Mutating a Minibinder Against a Bacterial Response Regulator

The starting design is a 70-residue minibinder that lays two helices against a response regulator transcription factor from Gammaproteobacteria. All structures and outcomes here come from computation, and none has been tested in the laboratory.

Target: MKILIADDERLARERLERMVTQFGDAEVVASVADGETLWQALEQEVPDIVLLDIDMPGEDGVEIGARLAELDWPPAVIYVTAHPQHALRAFSTHAVDYLLKPVSLEHLRAAVAAAGRMTRAQDQRRREEGRLVARVGRTVEVLPAQSVIWFEADEKYVTAHLAEGERVLDLSLRQIEDRVGDAFLRVHRSALVAKSCIERLEHDADGQHWLHLSGYLRPVEVSRRQLRLVRAWLAGEPVA

Starting design: SREREERRQRRIAELEAQIRRVFVKILAVQEALNSGKLGDEEYARAMERYYRLKDENVDLMIQLLEAKNQ

This is the structural model for those sequences.
């Protein structure tokens, strides 16, 4: 888990950093003193969790929390403050927790564990939405899985084949299979095809099996190992 | 339709009310834990309640996330 710490007091930031390093599954990716540097850090990397002090100079922490909640992919916010009187304002920003200073290791661990559950639930929903991130040159593109006809693995990369071109992914075929779920069928150790695009299976003179896909000009080889699964799908049987 | 949207908004409001009540309980238990006035057994029970309330809060927040995205 990636954690950003925002507090204007250096000793408070350092104490929280030391506590977080004791949580074997978490790391501090930024430690900032104000809202301006917080927003600059988010431009580089969006954290999973923000530990947010309310009493920072400039933009107050509850206003920052409200703006964080409006992001497309909001981090989980845990307020850390000396002031209990802001709790109702903090609640309106849908924070995961509100911790009073001084923060004990036990209380911080509980808050971070709870925030981690929220983050994992959001990640699961993102996977259910079928979104992939493709690298296009030096830029990053969001690729809807439903636009993909099939994925091809080679020695170094996985290529997503669409009706209008190709996209190279930094994911393994297994990682893609885990993310796209039941909409796709593994037909070869190097090929994952959209079930909705499967039109017919061909057996050639050399004993090889080829799967014809709607919207794609070339057939895709089906391995002998996967042939039974492909036949079951074509027969209308449920396949995982 | 308008009726489906009205039910969705009522569900959201109910979840927000439940989260608010749990949040207030969490603050109260946290105050007790930080007071220095609890004996060992009382402290252990309060910590157990604190963990249960945090789990309940996250469960409700996940339900709220789901309701808002329907």
């Amino acid at each position: 888990m990636k954690i950003l710490i925002a507090d204007d007091e250096r000793l408070a930031r350092e104490r929280l950093e030391r506590m977080v390093t004791q949580f074997g599954d978490a790391e501090v990716v930024a430690s900032v003193a104000d809202g301006e540097t917080l927003w600059q850090a988010l431009e580089q990397e969006v954290p999973d969790i923000v530990l947010l002090d309310i009493d920072m100079p400039g933009e107050d922490g509850v206003e920052i929390g409200a703006r964080l909640a409006e992001l497309d992919w909001p981090p989980a916010v845990i307020y850390v403050t000396a002031h209990p009187q802001h709790a109702l304002r903090a609640f309106s920003t849908h924070a995961v927790d509100y911790l009073l200073k001084p923060v004990s290791l036990e209380h911080l661990r509980a808050a971070v564990a709870a925030a981690g559950r929220m983050t994992r639930a959001q990640d699961q929903r993102r996977r259910e939405e079928g979104r992939l991130v493709a690298r296009v040159g030096r830029t990053v593109e969001v690729l809807p899985a439903q636009s993909v006809i099939w994925f091809e693995a080679d020695e170094k990369y996985v290529t997503a084949h669409l009706a209008e071109g190709e996209r190279v992914l930094d994911l393994s075929l297994r990682q893609i299979e885990d993310r796209v779920g039941d909409a796709f069928l593994r037909v070869h150790r190097s090929a994952l095809v959209a079930k909705s695009c499967i039109e017919r299976l061909e057996h050639d003179a050399d004993g090889q099996h080829w799967l014809h896909l709607s919207g794609y000009l070339r057939p895709v080889e089906v391995s002998r190992r996967q042939l039974r699964l492909v036949r079951a799908w074509l027969a209308g049987e449920p396949v995982a | 339709s308008r009726e489906r949207e009205e039910r969705r908004q009522r569900r959201i409001a109910e979840l927000e009310a439940q989260i608010r009540r749990v949040f207030v309980k969490i603050l109260a238990v946290q105050e007790a834990l930080n007071s220095g006035k609890l004996g060992d057994e009382e402290y252990a029970r309060a910590m157990e309640r604190y963990y249960r309330l945090k789990d309940e809060n996250v469960d409700l927040m996940i339900q709220l996330l789901e309701a808002k995205n329907q």

Below, residues numbered up to 70 are the binder's, and all higher numbers are the target's. Binder helix 1 sets I19, R20, F23 and L27 against the patch formed by A87, F91 and Y98. Helix 2 runs along the target from E106 to R125, with salt bridges from K54 to D97 and from D55 and D59 to R117. Each design is made from the baseline, the best design so far, and compared with it.

Problem: In helix 1, Q30 hydrogen-bonds to the target backbone at Y98 and L100 and lies against L99. In helix 2, K68 only grazes H94. What does Q30R+K68F do?

Solution: Predicted binding is far weaker, and the binder has no reliable placement from which to read contacts. Arginine may fit poorly where glutamine meets the backbone, but this pair cannot show which mutation is responsible.

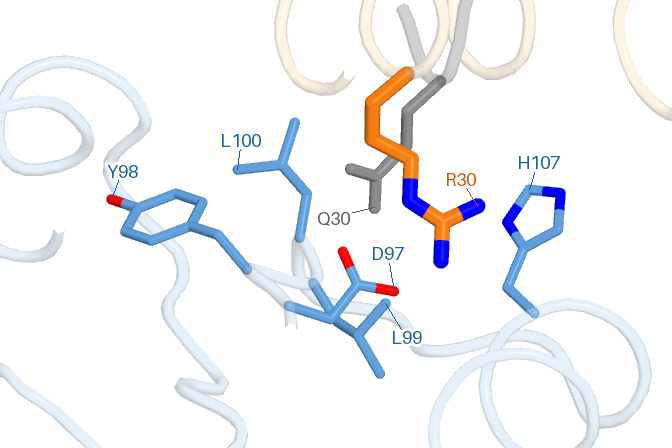
Q30R is shown near target Y98, L99 and L100, with the old side chain gray, the new one orange and target residues blue. The close-ups each come from a single predicted structure, whose polar contacts are dashed; the text counts only contacts that most of the models share.

Problem: In helix 2, Y43 brushes H107 and I62 rests on A121. How does Y43H+I62R compare?

Solution: Predicted binding is about the same, so the baseline stays. H43 skims E106 and R62 skims M118. L27 trades Y98 for L88 and L100, and I19 gains T93, while the D59 salt bridge and M61's contact with V96 disappear. Gains and losses may cancel.

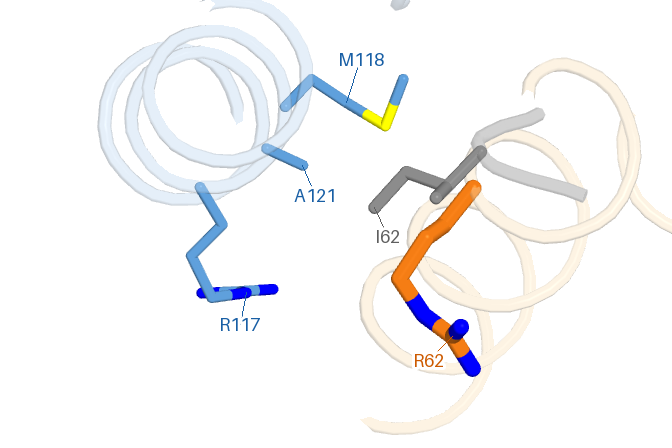
I62R is shown with target R117, M118 and A121.

Problem: Also in helix 2, M47 lies against E106 and H107, and V58 against A114 and R117. What follows from M47K+V58E?

Solution: The pair weakens predicted binding and leaves the binder's position uncertain. Although each new charge has an opposite charge nearby, burying charged groups in place of nonpolar ones may cost more than pairing returns.

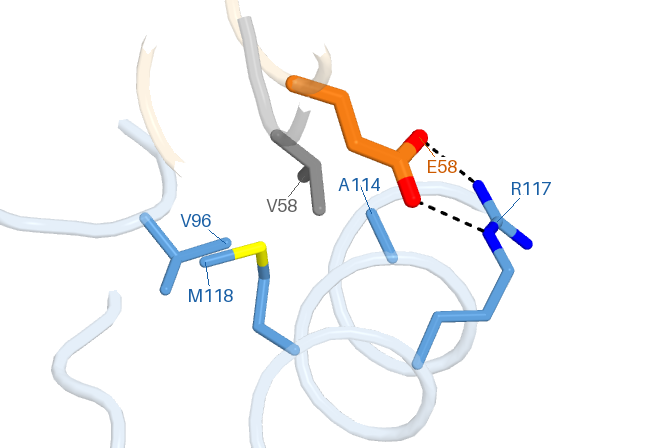
V58E is shown with target V96, A114, R117 and M118.

Problem: K68 has only its light contact with H94. What happens with K68F alone?

Solution: Predicted binding is far weaker, again with no dependable placement. The lysine's slight contact does not explain this. Since K68F is enough to produce such a loss, the earlier pair says little about Q30R.

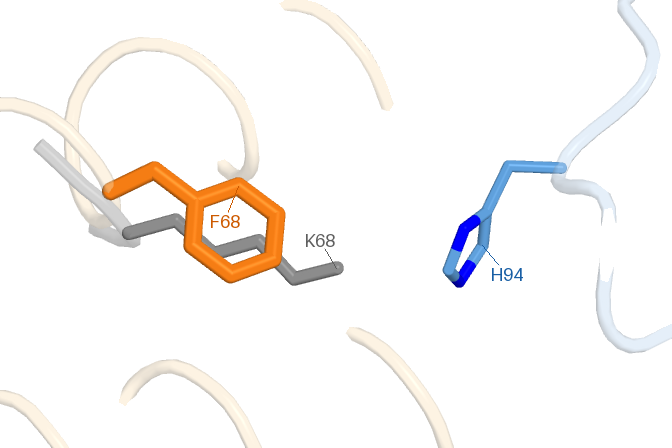
K68F is shown beside target H94.

Problem: E16 in helix 1 grazes F91 and H94, and Y51 in helix 2 covers A110. What is the effect of E16A+Y51F?

Solution: This design has weaker predicted binding. A16 still brushes F91, while F51 keeps A110 and adds E106. Both mutations remove polar groups, but these small contact changes give no clear cause.

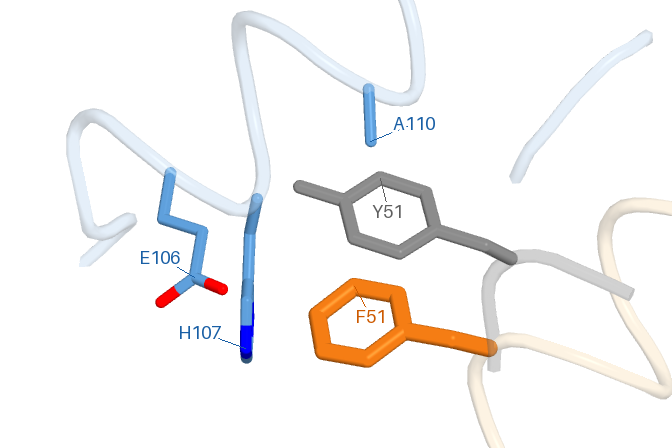
Y51F is shown with target E106, H107 and A110.

Problem: V58 sits against A114 and R117. How does V58I, one carbon larger, fare?

Solution: Predicted binding is essentially unchanged, and the baseline keeps valine. I58 holds both contacts and also reaches V96. The site seems to accept a slightly larger nonpolar side chain without rewarding it.

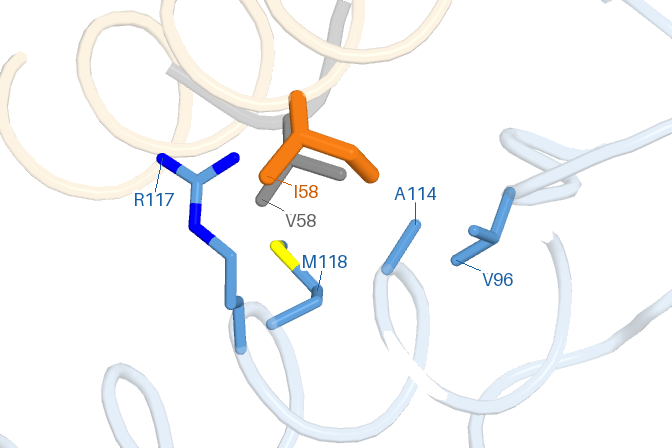
V58I is shown among target V96, A114, R117 and M118.

Problem: In helix 1, I19 touches F91, and L27 touches A87 and Y98. What comes of I19F+L27F?

Solution: Predicted binding becomes far weaker, and no trustworthy arrangement of the complex emerges. One or both rings may be too bulky for a face that already holds F23.

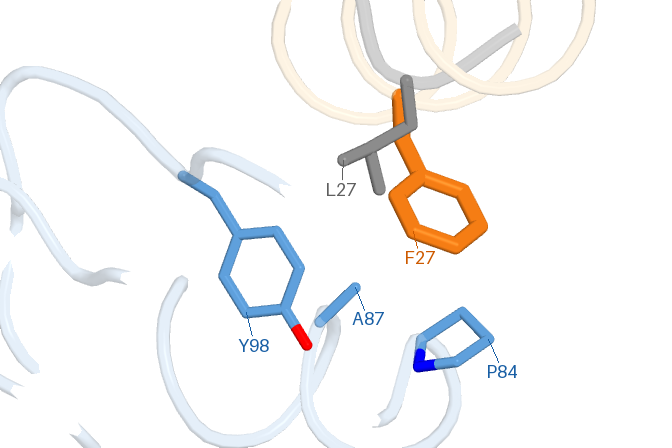
L27F is shown with target P84, A87 and Y98.

Problem: Y50, midway along helix 2, leans on H107, and N69 at its end meets R125. What does Y50R+N69S do?

Solution: Weaker binding is predicted. R50 only skims H107, and S69 skims R125 and E129. L64 gains H94, but L27 leaves Y98 and Q30 loses its backbone hydrogen bonds. Removing the ring may let the binder shift, though neither mutation is isolated.

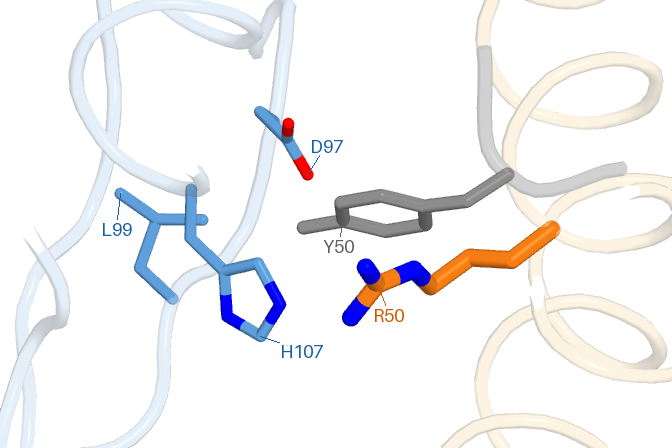
Y50R is shown with target D97, L99 and H107.

Problem: Near the end of helix 2, E66 has no lasting target contact, while N69 touches R125. How does E66Y+N69S compare?

Solution: Predicted binding is stronger, and this design becomes the baseline. Y66 and S69 both lie against R125, while M47 loses E106. An aromatic ring suits arginine's flat, charged group, so the tyrosine plausibly helps, but it is not tested alone.

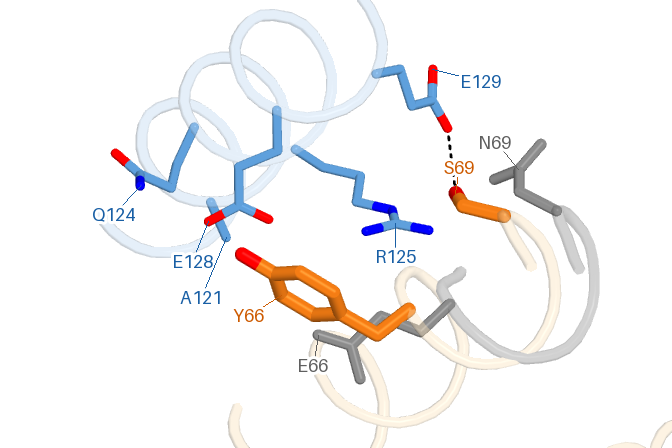
E66Y+N69S is shown with target A121, Q124, R125, E128 and E129.

Problem: In this baseline, helix 2 places M47 against H107 and L65 against M118, A121 and Q122. What follows from M47N+L65N?

Solution: The result is far weaker predicted binding. N47 hydrogen-bonds to E106 and H107, but N65 only brushes M118 and Q122. V58 and D59 lose R117, and M61 loses V96. New contacts from E16, L27 and Y51 apparently cannot offset the loosening of helix 2.

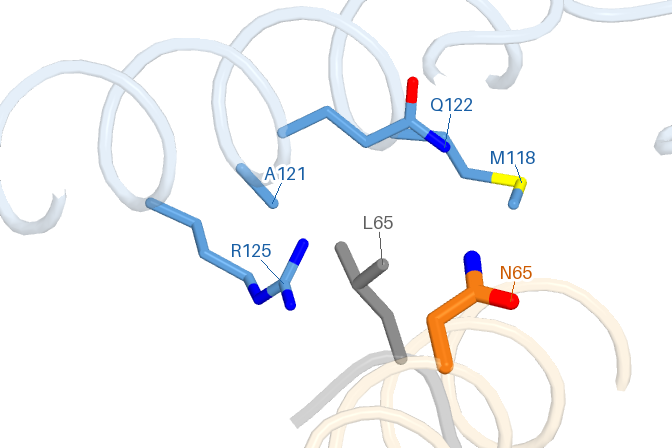
L65N is shown with target M118, A121, Q122 and R125.

Problem: L65 nestles against M118, A121 and Q122. What happens with L65H alone?

Solution: Predicted binding is weaker. H65 gives up those partners to contact and hydrogen-bond with R125. S69 loses R125 and Q30 its side-on contact with L100, although M47 gains E106 and V58 gains M118. As with asparagine, a polar side chain seems a poor substitute for leucine's nonpolar fit.

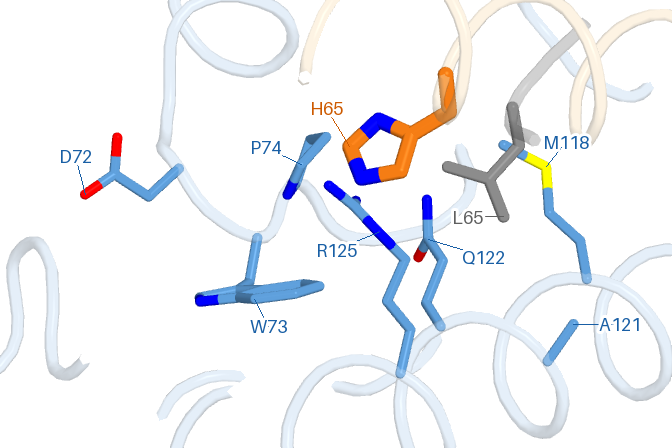
L65H is shown with nearby target residues including M118, A121, Q122 and R125.

Problem: R20 in helix 1 lies against the ring of F91. What is the effect of R20F?

Solution: The mutation strengthens predicted binding and joins the baseline. F20 contacts both L88 and F91, and a nonpolar ring probably suits this greasy patch better than a charged side chain. Farther along the helix, L27 gains L100, E31 gains P84, and N34 hydrogen-bonds to the L100 backbone.

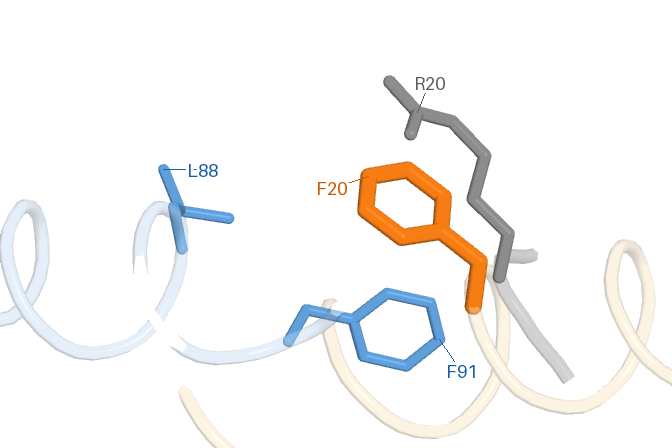
R20F is shown with target L88 and F91.

Problem: Q30 hydrogen-bonds to the backbone of Y98 and L100 and touches L99 and L100. How does Q30N, one carbon shorter, fare?

Solution: Predicted binding weakens. N30 keeps only the bond to Y98. N34 settles against L100, but L27 loses L100 and E31 loses P84. The shorter amide probably cannot reach both backbone partners.

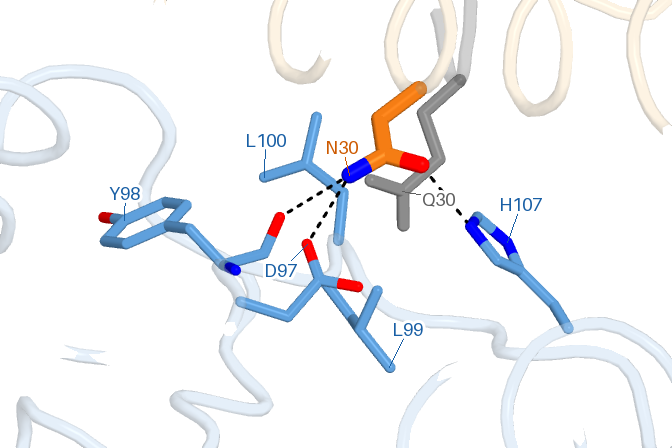
Q30N is shown along target D97, Y98, L99 and L100, with H107.

Problem: In helix 2, Y50 rests on H107 and D59 forms a salt bridge with R117. What does Y50F+D59Y do?

Solution: Binding is predicted to be weaker. F50 stays on H107, but Y59 finds no stable partner, and Q30 loses L99. The missing salt bridge is a possible cause, though Y43H+I62R lost it with no net penalty, and Y50's hydroxyl could also matter.

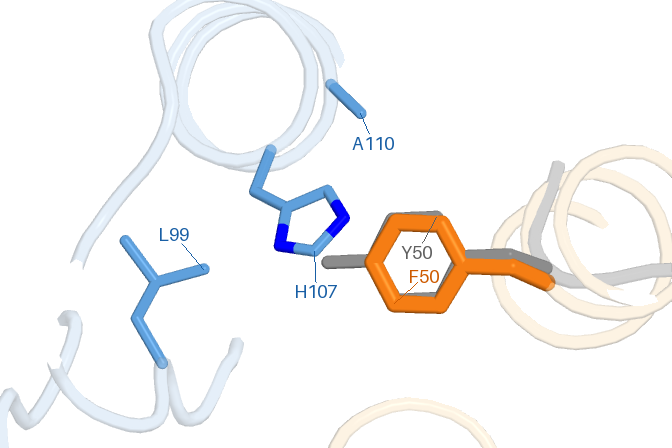
Y50F is shown with target L99, H107 and A110.

Problem: L33 in helix 1 touches H107, and M61 in helix 2 touches V96. What comes of L33Q+M61K?

Solution: Stronger binding is predicted, and both mutations enter the baseline. Q33 keeps the H107 contact and adds a hydrogen bond to it, while K61 lies against M118, presumably through its carbon chain. N34 gains P102, Q30 loses L99, and L65 loses M118. The new hydrogen bond may help, but the two mutations' effects cannot be separated.

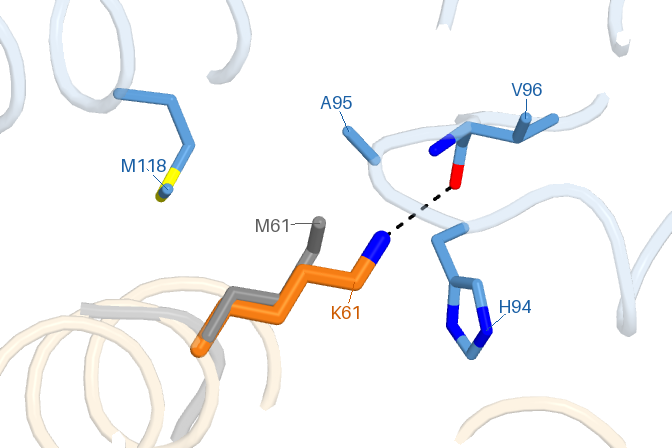
M61K is shown with target H94, A95, V96 and M118.

The best design overall carries R20F+L33Q+M61K+E66Y+N69S. Its predicted binding is far stronger than the starting design's, and its interface is modelled with confidence.

Final design: SREREERRQRRIAELEAQIFRVFVKILAVQEAQNSGKLGDEEYARAMERYYRLKDENVDLKIQLLYAKSQ

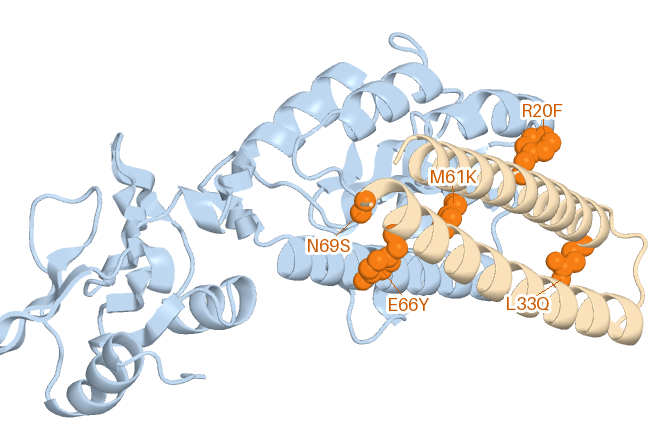
The final complex has the target in pale blue, the binder in pale orange and the side chains that differ from the start as orange spheres.

On binder helix 1, the predictions favor a nonpolar face of I19, F20, F23 and L27 over target A87, L88, F91, Y98 and L100, with the clearest evidence for phenylalanine at 20. Polar side chains follow: Q30, long enough to bond to the backbone at both Y98 and L100, N34 at the L100 backbone, and Q33 at H107.

On helix 2, they favor keeping M47, Y50 and Y51 against target E106, H107 and A110, valine or isoleucine at 58, and leucine at 65 beside A121 and Q122. K54 pairs with D97, D55 and D59 pair with R117, and K61 rests on M118. Y66 and S69 gather around R125, with Y66 also hydrogen-bonding to E128.

The predictions argue against phenylalanine at 68, histidine at 65 and asparagine at 30. Less certainly, because these mutations come in pairs, they disfavor rings at 19 and 27, charges at 47 and 58, and asparagines at 47 and 65. On this target, a new hydrogen bond appears to be a poor trade when it costs a snug nonpolar contact.